# Mutating a nanobody against DNA recombination-mediator protein A

The target is a bacterial protein, DNA recombination-mediator protein A, or possibly one domain of it. The binder is a 122-residue nanobody. Every structure and binding effect here is a prediction drawn from computer-generated interfaces, and none is measured.

Target sequence: MSIVGVTGHSNLTDRSIEIVRHEMIDRLRSRSDGLVGMSCLARGADQAFADAVLQLGGVLEVVVPASDYFTAISDPVSRERCDKYLRVAARTVTMPHETSGPVAYLSASKYLIDRCDVLIAVWDGSPPTGGGGTAAAVAYARELGRIIDVVWPEGAVRSG

Starting nanobody: QVQLVESGGGLVQAGASLRLSCAASGSISSSPYGRFGWYRQAPGKQRELVAAIVPRTGRTNYADSVKGRFTISRDRAKNMVYLQMNSLKPEDTAVYYCNFIELTPDGLYDSWGQGTQVTVSS

The two are predicted to dock like this:
Amino acid sequence: MSIVGVTGHSNLTDRSIEIVRHEMIDRLRSRSDGLVGMSCLARGADQAFADAVLQLGGVLEVVVPASDYFTAISDPVSRERCDKYLRVAARTVTMPHETSGPVAYLSASKYLIDRCDVLIAVWDGSPPTGGGGTAAAVAYARELGRIIDVVWPEGAVRSG
Amino acid sequence: QVQLVESGGGLVQAGASLRLSCAASGSISSSPYGRFGWYRQAPGKQRELVAAIVPRTGRTNYADSVKGRFTISRDRAKNMVYLQMNSLKPEDTAVYYCNFIELTPDGLYDSWGQGTQVTVSS
């Protein structure tokens, strides 16, 4: 059994999301027996990871940073996409925060990193830009000595 | 798109066995990357994943609460998925749902059956 967590950029182009998803499927294939994937379901890396885990027959667990995380999504297409993942998730854990924000996001990242054997980081190596984000999650995972698998395949682009 | 029909539920005593079946129809053959799952929901509880199988590879995953007692399997030629439930406990009482998910370029699509009741008496 392998517990794999994900962190990564949410500001990926649609093509980059597809490239990243295919790369994650390839990297996770050797772990597919007993695979458990933990994700916060943010657009970009988190959802591409959820797709990869489910396609490989793994168990999806969702970490919700705050009570308002999904209800704050205004775009109906994005909301329905999240609802689909939530319907098929094996387990959902909500962090004890009422309101989404950097504190809640960091809390969720620490929760999943504390529980994973491996962290996949969809990350271009950029330094942190505030109190959260991919760089902060990677730094935390390094402090804990977690195996970190950085994914930034050829053609991945943050700006659109 | 994909239609799922469950069967095989019923009332049994603790320690008994049951075999659930899920017949899939529709556009299954056009989705080589699909996944079947069995979920269950007891009264007043959240729906939970019981078992999953990738039909193309035969890979399976199970909830800890059913490992060693339940077996998911498939017959690809008949588009059937089965859940063999052995050593049933009263805690296994629930409505059991068959599920199929498919990843397409447009995203994740999930299909669900109507469910079949399993009741395990002490």
């Amino acid at each position: 059994m392998s517990i794999v967590g994900v962190t990564g950029h949410s500001n990926l182009t649609d093509r980059s999301i597809e490239i990243v998803r295919h790369e994650m499927i390839d990297r996770l294939r050797s772990r597919s027996d007993g695979l458990v994937g933990m994700s916060c379901l943010a657009r970009g890396a988190d959802q591409a990871f959820a797709d990869a885990v489910l396609q490989l027959g793994g168990v999806l667990e969702v970490v919700v940073p705050a009570s308002d995380y999904f209800t704050a999504i205004s775009d109906p297409v994005s909301r329905e996409r999240c609802d689909k993942y939530l319907r098929v998730a094996a387990r959902t854990v909500t962090m004890p925060h009422e309101t989404s924000g950097p504190v809640a996001y960091l809390s969720a990242s620490k929760y999943l990193i504390d529980r994973c054997d491996v962290l996949i980081a969809v990350w271009d190596g950029s330094p942190p830009t505030g109190g959260g984000g991919t760089a902060a999650a990677v730094a935390y995972a390094r402090e804990l000595g977690r195996i970190i698998d950085v994914v930034w395949p050829e053609g991945a682009v943050r700006s659109g | 798109q994909v239609q799922l029909v469950e069967s095989g539920g019923g009332l049994v005593q603790a320690g008994a066995s049951l075999r659930l079946s899920c017949a899939a129809s529709g556009s299954i053959s056009s989705s080589p990357y699909g996944r079947f799952g069995w979920y269950r929901q007891a009264p007043g509880k959240q729906r939970e994943l019981v078992a999953a199988i990738v039909p193309r590879t035969g890979r399976t995953n199970y909830a800890d609460s059913v490992k060693g007692r339940f077996t998911i399997s498939r017959d690809r030629a008949k588009n059937m998925v089965y859940l063999q439930m052995n050593s049933l406990k009263p805690e296994d009482t629930a409505v059991y749902y068959c599920n199929f998910i498919e990843l397409t370029p447009d995203g994740l699509y999930d299909s669900w059956g109507q469910g079949t009741q399993v009741t395990v008496s002490s």

Residues are numbered sequentially along each chain, without an antibody numbering scheme. The site spans two helical stretches of the target, D51 to L56 and R81 to V88, along with neighbouring loops and strands. Each step mutates the template, meaning the best design so far, and is judged against it.

## 1. I101->M

The CDR3 mutation I101->M is predicted to enhance affinity. Isoleucine rests against the target's L54 and V88, and methionine keeps both partners. Its longer, unbranched chain may settle more easily between these hydrophobic residues.

Elsewhere, binder R47 and L49 gain hydrogen bonds to the target's backbone at R87 and A90, respectively, and binder L108 reaches target V88. M101 joins the template.

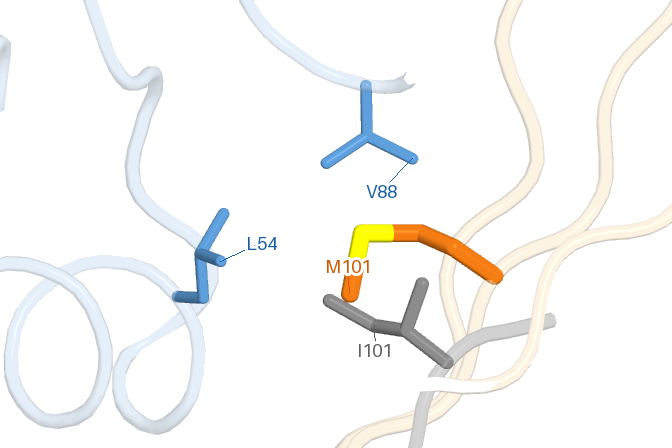
I101->M beside target L54 and V88, with the old side chain in gray, the new one in orange and target residues in blue. Here and below, any dashes link polar atoms that lie close in one sampled model; only those that persist from model to model count as bonds in the text.

## 2. T57->I

The modelled outcome of T57->I, in CDR2, is better engagement of the target. Threonine has no lasting contact, and isoleucine only grazes the target's L56. The benefit may be indirect, since nearby binder R59 now hydrogen-bonds to the backbone of target L56 and lies against target G57. I57 is carried forward.

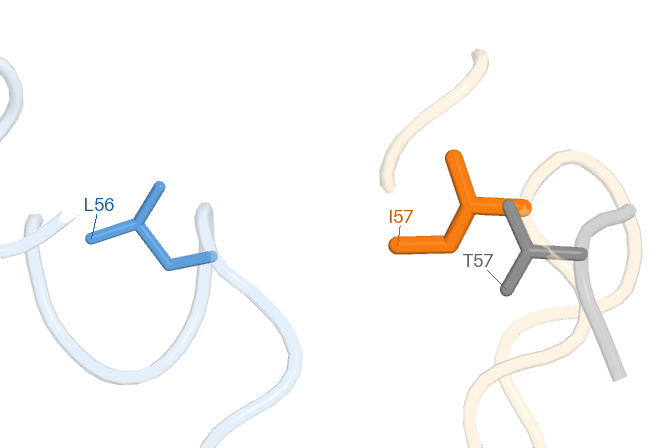
T57->I with target L56.

## 3. Y33->F

Tested in CDR1, Y33->F neither helps nor hurts predicted binding. Tyrosine leans on the target's Q55, while phenylalanine makes only light contact with it. The hydroxyl appears dispensable, and the template keeps Y33.

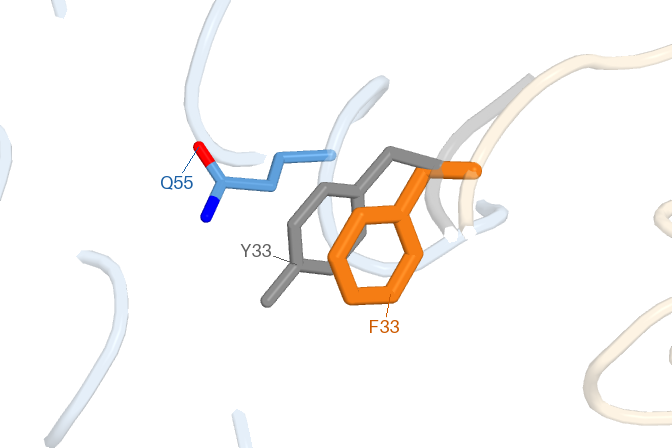
Y33->F with target Q55.

## 4. L103->I

In terms of computed binding, the CDR3 variant L103->I is impaired. Leucine sits against the target's D51 and Q55, and isoleucine keeps both and adds target L54. Binder R35 gains a hydrogen bond to the backbone of target G58, while binder R59 loses touch with target G57.

These contacts do not clearly explain the loss, though branching nearer the backbone may fit this spot less well. L103 stays.

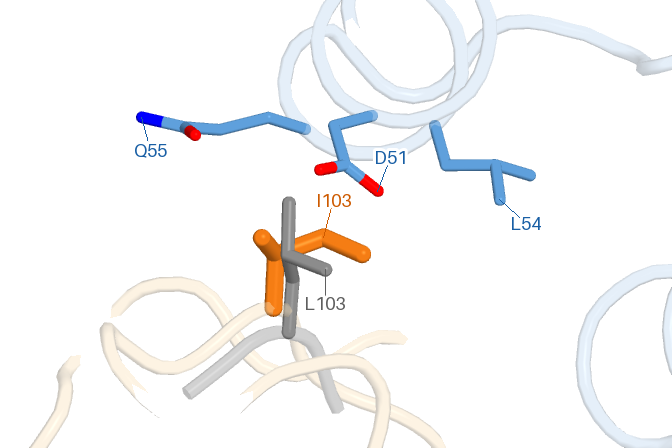
L103->I with target D51, L54 and Q55.

## 5. N61->D

The CDR2 variant N61->D is expected to bind far worse. Both side chains lie against the target's V59, so the shape changes little, but aspartate puts a negative charge beside a hydrophobic residue. Shielding that charge from water is probably costly.

Binder L108 picks up target L54, but binder Q46 loses its hydrogen bond to the backbone of target T92, and binder R59 no longer packs against target S32. The template keeps N61.

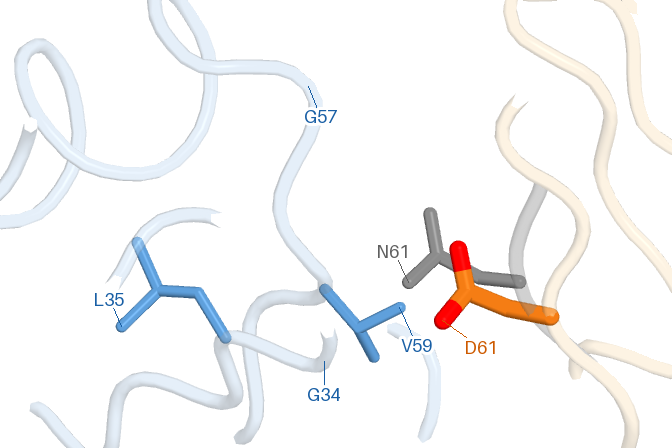
N61->D with target G34, L35, G57 and V59.

## 6. Y33->F, R59->M, N99->S and L108->R

In this binder, combining Y33->F in CDR1, R59->M in CDR2, and N99->S and L108->R in CDR3 sharply reduces predicted binding. The variant cannot be placed reliably on the target, so its contacts are unknown.

In the template, binder R59 hydrogen-bonds to target S32 and L56, which methionine's side chain cannot do. Binder L108 covers target K84, Y85 and V88, where arginine would bring a positive charge close to a lysine. Binder N99 only brushes target V88, and Y33->F is neutral alone. Positions 59 and 108 are plausible culprits, but this step cannot separate them. All four mutations are dropped.

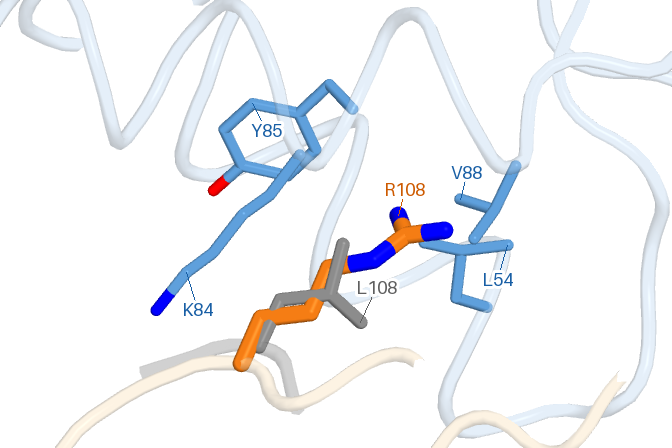
L108->R with target L54, K84, Y85 and V88, the variant laid onto the template's pose.

## 7. R59->E

R59->E, in CDR2, is predicted to lower affinity greatly. Arginine hydrogen-bonds to the target's S32 and the backbone of its L56, and rests against its S32 and G57. Glutamate gives all this up and places a negative charge near the target's D33.

Lost bonds and repulsion probably both contribute, and a new contact between binder V54 and target G57 does not make up for them. R59 stays.

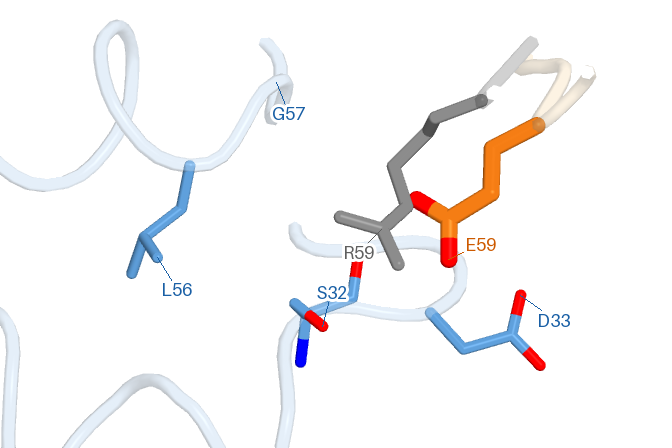
R59->E with target S32, D33, L56 and G57.

## 8. Y33->I, M101->A, L103->I and D106->S

For Y33->I in CDR1 with M101->A, L103->I and D106->S in CDR3, the computed outcome is a loss of engagement. Binder I33 no longer reaches target Q55. Binder A101 loses target L54 and scarcely meets V88, while binder I103 keeps target D51 but trades Q55 for R21. Position 106 has no stable contact before or after.

Binder R35 and L108 gain contact with target L54, but the backbone bond from binder L49 to target A90 disappears. Shrinking M101 plausibly leaves a gap, although L103->I is already unfavorable alone and the blame cannot be divided. The template is unchanged.

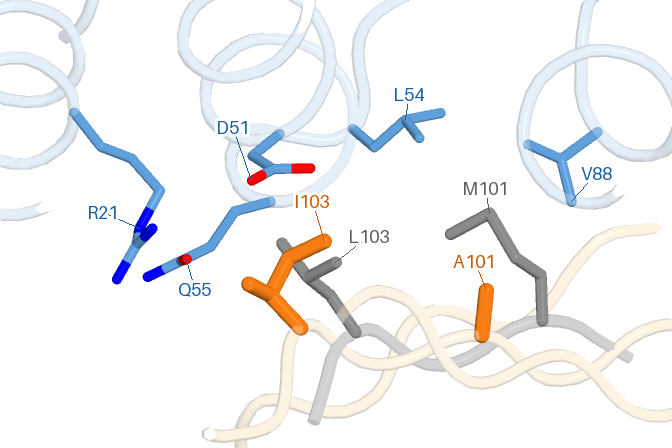
L103->I and M101->A with target R21, D51, L54, Q55 and V88.

## 9. L108->K

Tested alone, the CDR3 mutation L108->K badly hurts predicted binding. Leucine packs against the target's K84, Y85 and V88, and its backbone hydrogen-bonds to that K84. With lysine, no trustworthy pose emerges.

The likely problem is a charge on a largely nonpolar surface, next to the target's own lysine. That would also fit the result with arginine in step 6. The mutation is discarded.

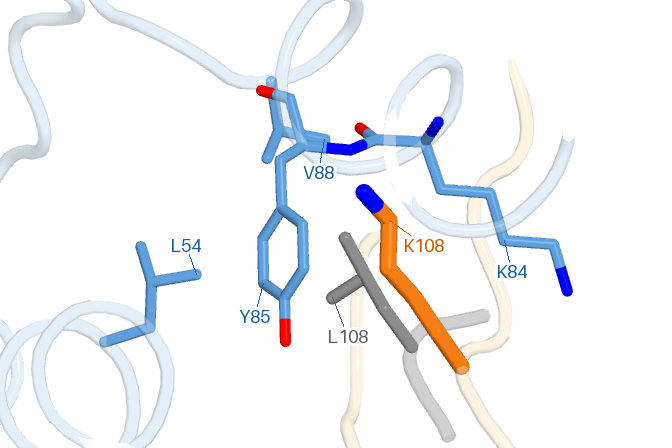
L108->K with target L54, K84, Y85 and V88, the variant laid onto the template's pose.

## 10. R35->G

Modelled binding is severely impaired for R35->G in CDR1. Arginine makes only glancing contact with the target's L54, G58 and V88, yet the glycine variant finds no dependable pose.

Such light contacts do not account for so large an effect. Removing the side chain may leave a cavity, or glycine may loosen the loop. R35 stays.

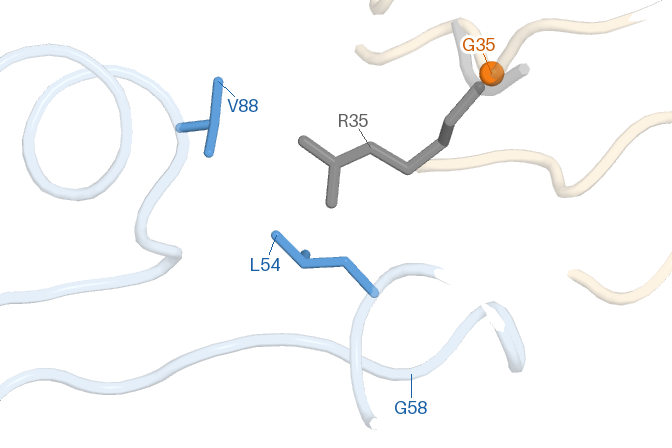
R35->G with target L54, G58 and V88, the variant laid onto the template's pose.

## 11. Y33->F, G34->Y, V54->I and L108->P

The variant with Y33->F and G34->Y in CDR1, V54->I in CDR2 and L108->P in CDR3 is expected to bind better. Binder F33 keeps the contact with target Q55, and position 34 makes no lasting contact as either residue. Binder I54 settles onto target G57, which valine only skims, while binder R59 lets go of it.

Binder P108 covers target K84, Y85 and V88 as leucine does. Proline has no backbone NH to donate, and the backbone hydrogen bond to target K84 now comes from binder D106. Binder D110 also gains packing against target R87. Proline may stiffen the loop helpfully, but no single mutation can be credited. All four enter the template.

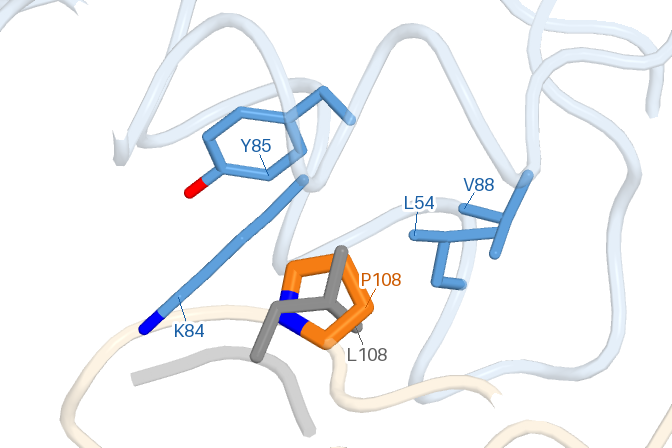
L108->P with target L54, K84, Y85 and V88.

## 12. P108->W

In this binder, the CDR3 mutation P108->W greatly reduces predicted binding. Tryptophan retains proline's partners, target K84, Y85 and V88, and adds target L54, but the whole pose shifts. Binder F33 leaves target Q55 for L54 and V88. Binder R35 and Y39 both lose their hydrogen bonds to the backbone of target V88, with R35 moving to that of target R87.

The large ring seems to displace the binder, which suggests that size matters here as well as polarity. P108 stays.

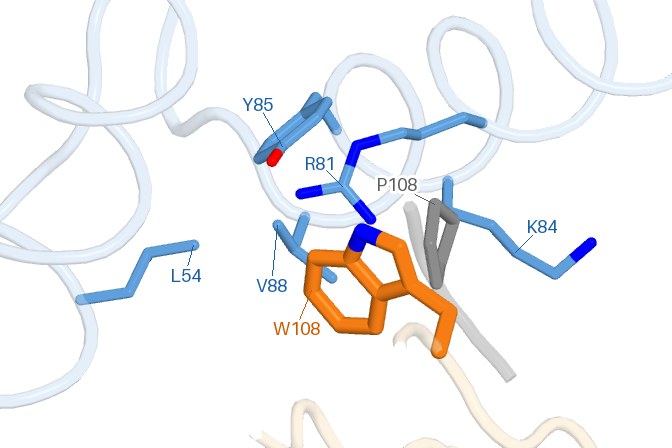
P108->W with target L54, R81, K84, Y85 and V88, the old binder laid onto the new pose.

## 13. Y109->R

Y109->R, in CDR3, is predicted to preserve affinity. Tyrosine is only marginally in touch with the target's K84, and arginine has no persistent contact. This position probably lies far enough outside the interface to tolerate a charge. With nothing gained, the template keeps Y109.

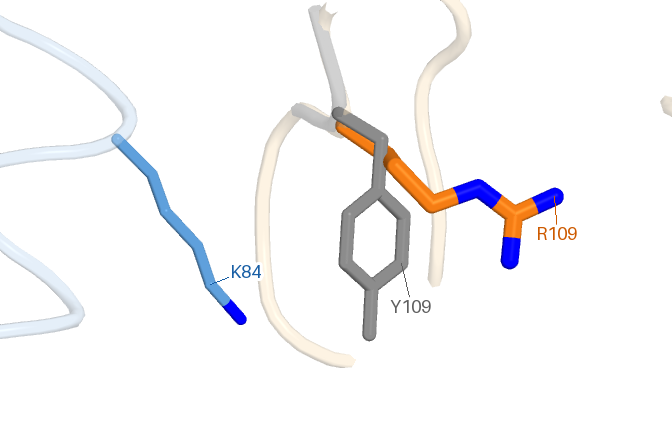
Y109->R with target K84.

## 14. F33->T, G107->M, P108->E and D110->E

The modelled outcome of F33->T in CDR1 with G107->M, P108->E and D110->E in CDR3 is a large loss of engagement. No convincing pose is found.

The set removes the ring that meets target Q55 and adds bulk where binder G107 skims target Y85. It also puts a charge at binder position 108, over target Y85 and V88, and lengthens the acid that forms a salt bridge with target R87. Any of these could contribute, and none is kept.

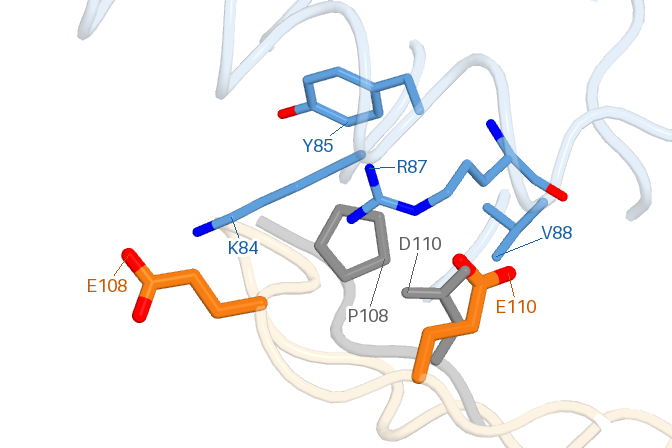
P108->E and D110->E with target K84, Y85, R87 and V88, the variant laid onto the template's pose.

## 15. R59->S

Tested in CDR2, R59->S strongly hurts computed binding. Arginine lies against the target's S32 and hydrogen-bonds to the backbone of its L56, while serine holds on to nothing. Binder L49 also loses its backbone bond to target A90, though binder Y109 gains a hydrogen bond to target K84.

Serine is uncharged, so repulsion is probably only part of the story in step 7. Arginine's reach and hydrogen bonding appear to matter in themselves, and it stays.

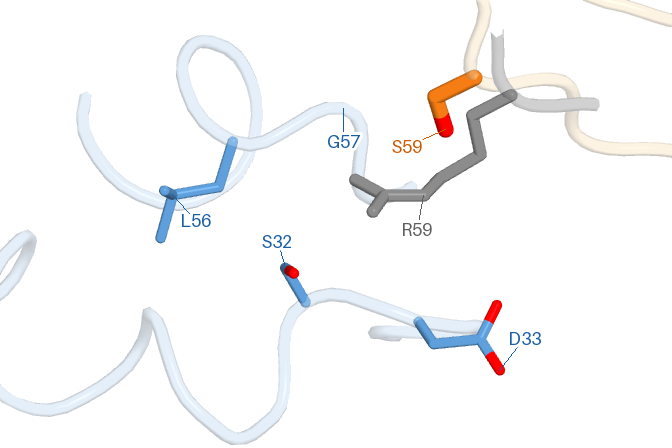
R59->S with target S32, D33, L56 and G57.

## What this target wants

The best design is the template from step 11, carrying Y33->F, G34->Y, V54->I, T57->I, I101->M and L108->P. It is predicted to bind far better than the starting nanobody, with a confidently modelled interface.

Final nanobody: QVQLVESGGGLVQAGASLRLSCAASGSISSSPFYRFGWYRQAPGKQRELVAAIIPRIGRTNYADSVKGRFTISRDRAKNMVYLQMNSLKPEDTAVYYCNFMELTPDGPYDSWGQGTQVTVSS

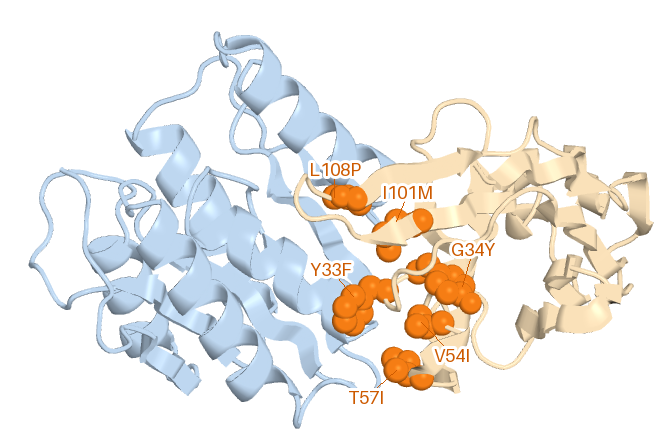
The final complex, with the target in pale blue, the binder in pale orange and side chains that differ from the start as orange spheres.

The predictions favor nonpolar side chains of moderate size over the target's L54, Y85 and V88. On the binder, that means methionine at 101, leucine rather than isoleucine at 103, and proline or leucine at 108. Isoleucine suits binder position 57 and, with less direct evidence, 54. Either aromatic residue tried at 33 works beside target Q55.

Polar contacts surround this core, many of them to the target's backbone. Binder R35 and Y39 bond to target V88, binder R59 to target L56, and binder D106 to target K84. From the framework, Q46 and L49 bond to target T92 and A90, while binder D110 pairs with the charge of target R87. Of these binder residues, only R35 and R59 are tested singly, and the predictions strongly favor keeping both.

The changes to avoid, going by these models, are a charge or a bulky ring at binder position 108, an acid at 59 or 61, and a small residue in place of either key arginine. Extra contacts are no guarantee of progress, since I103 and W108 each touch more of the target and still lower predicted binding.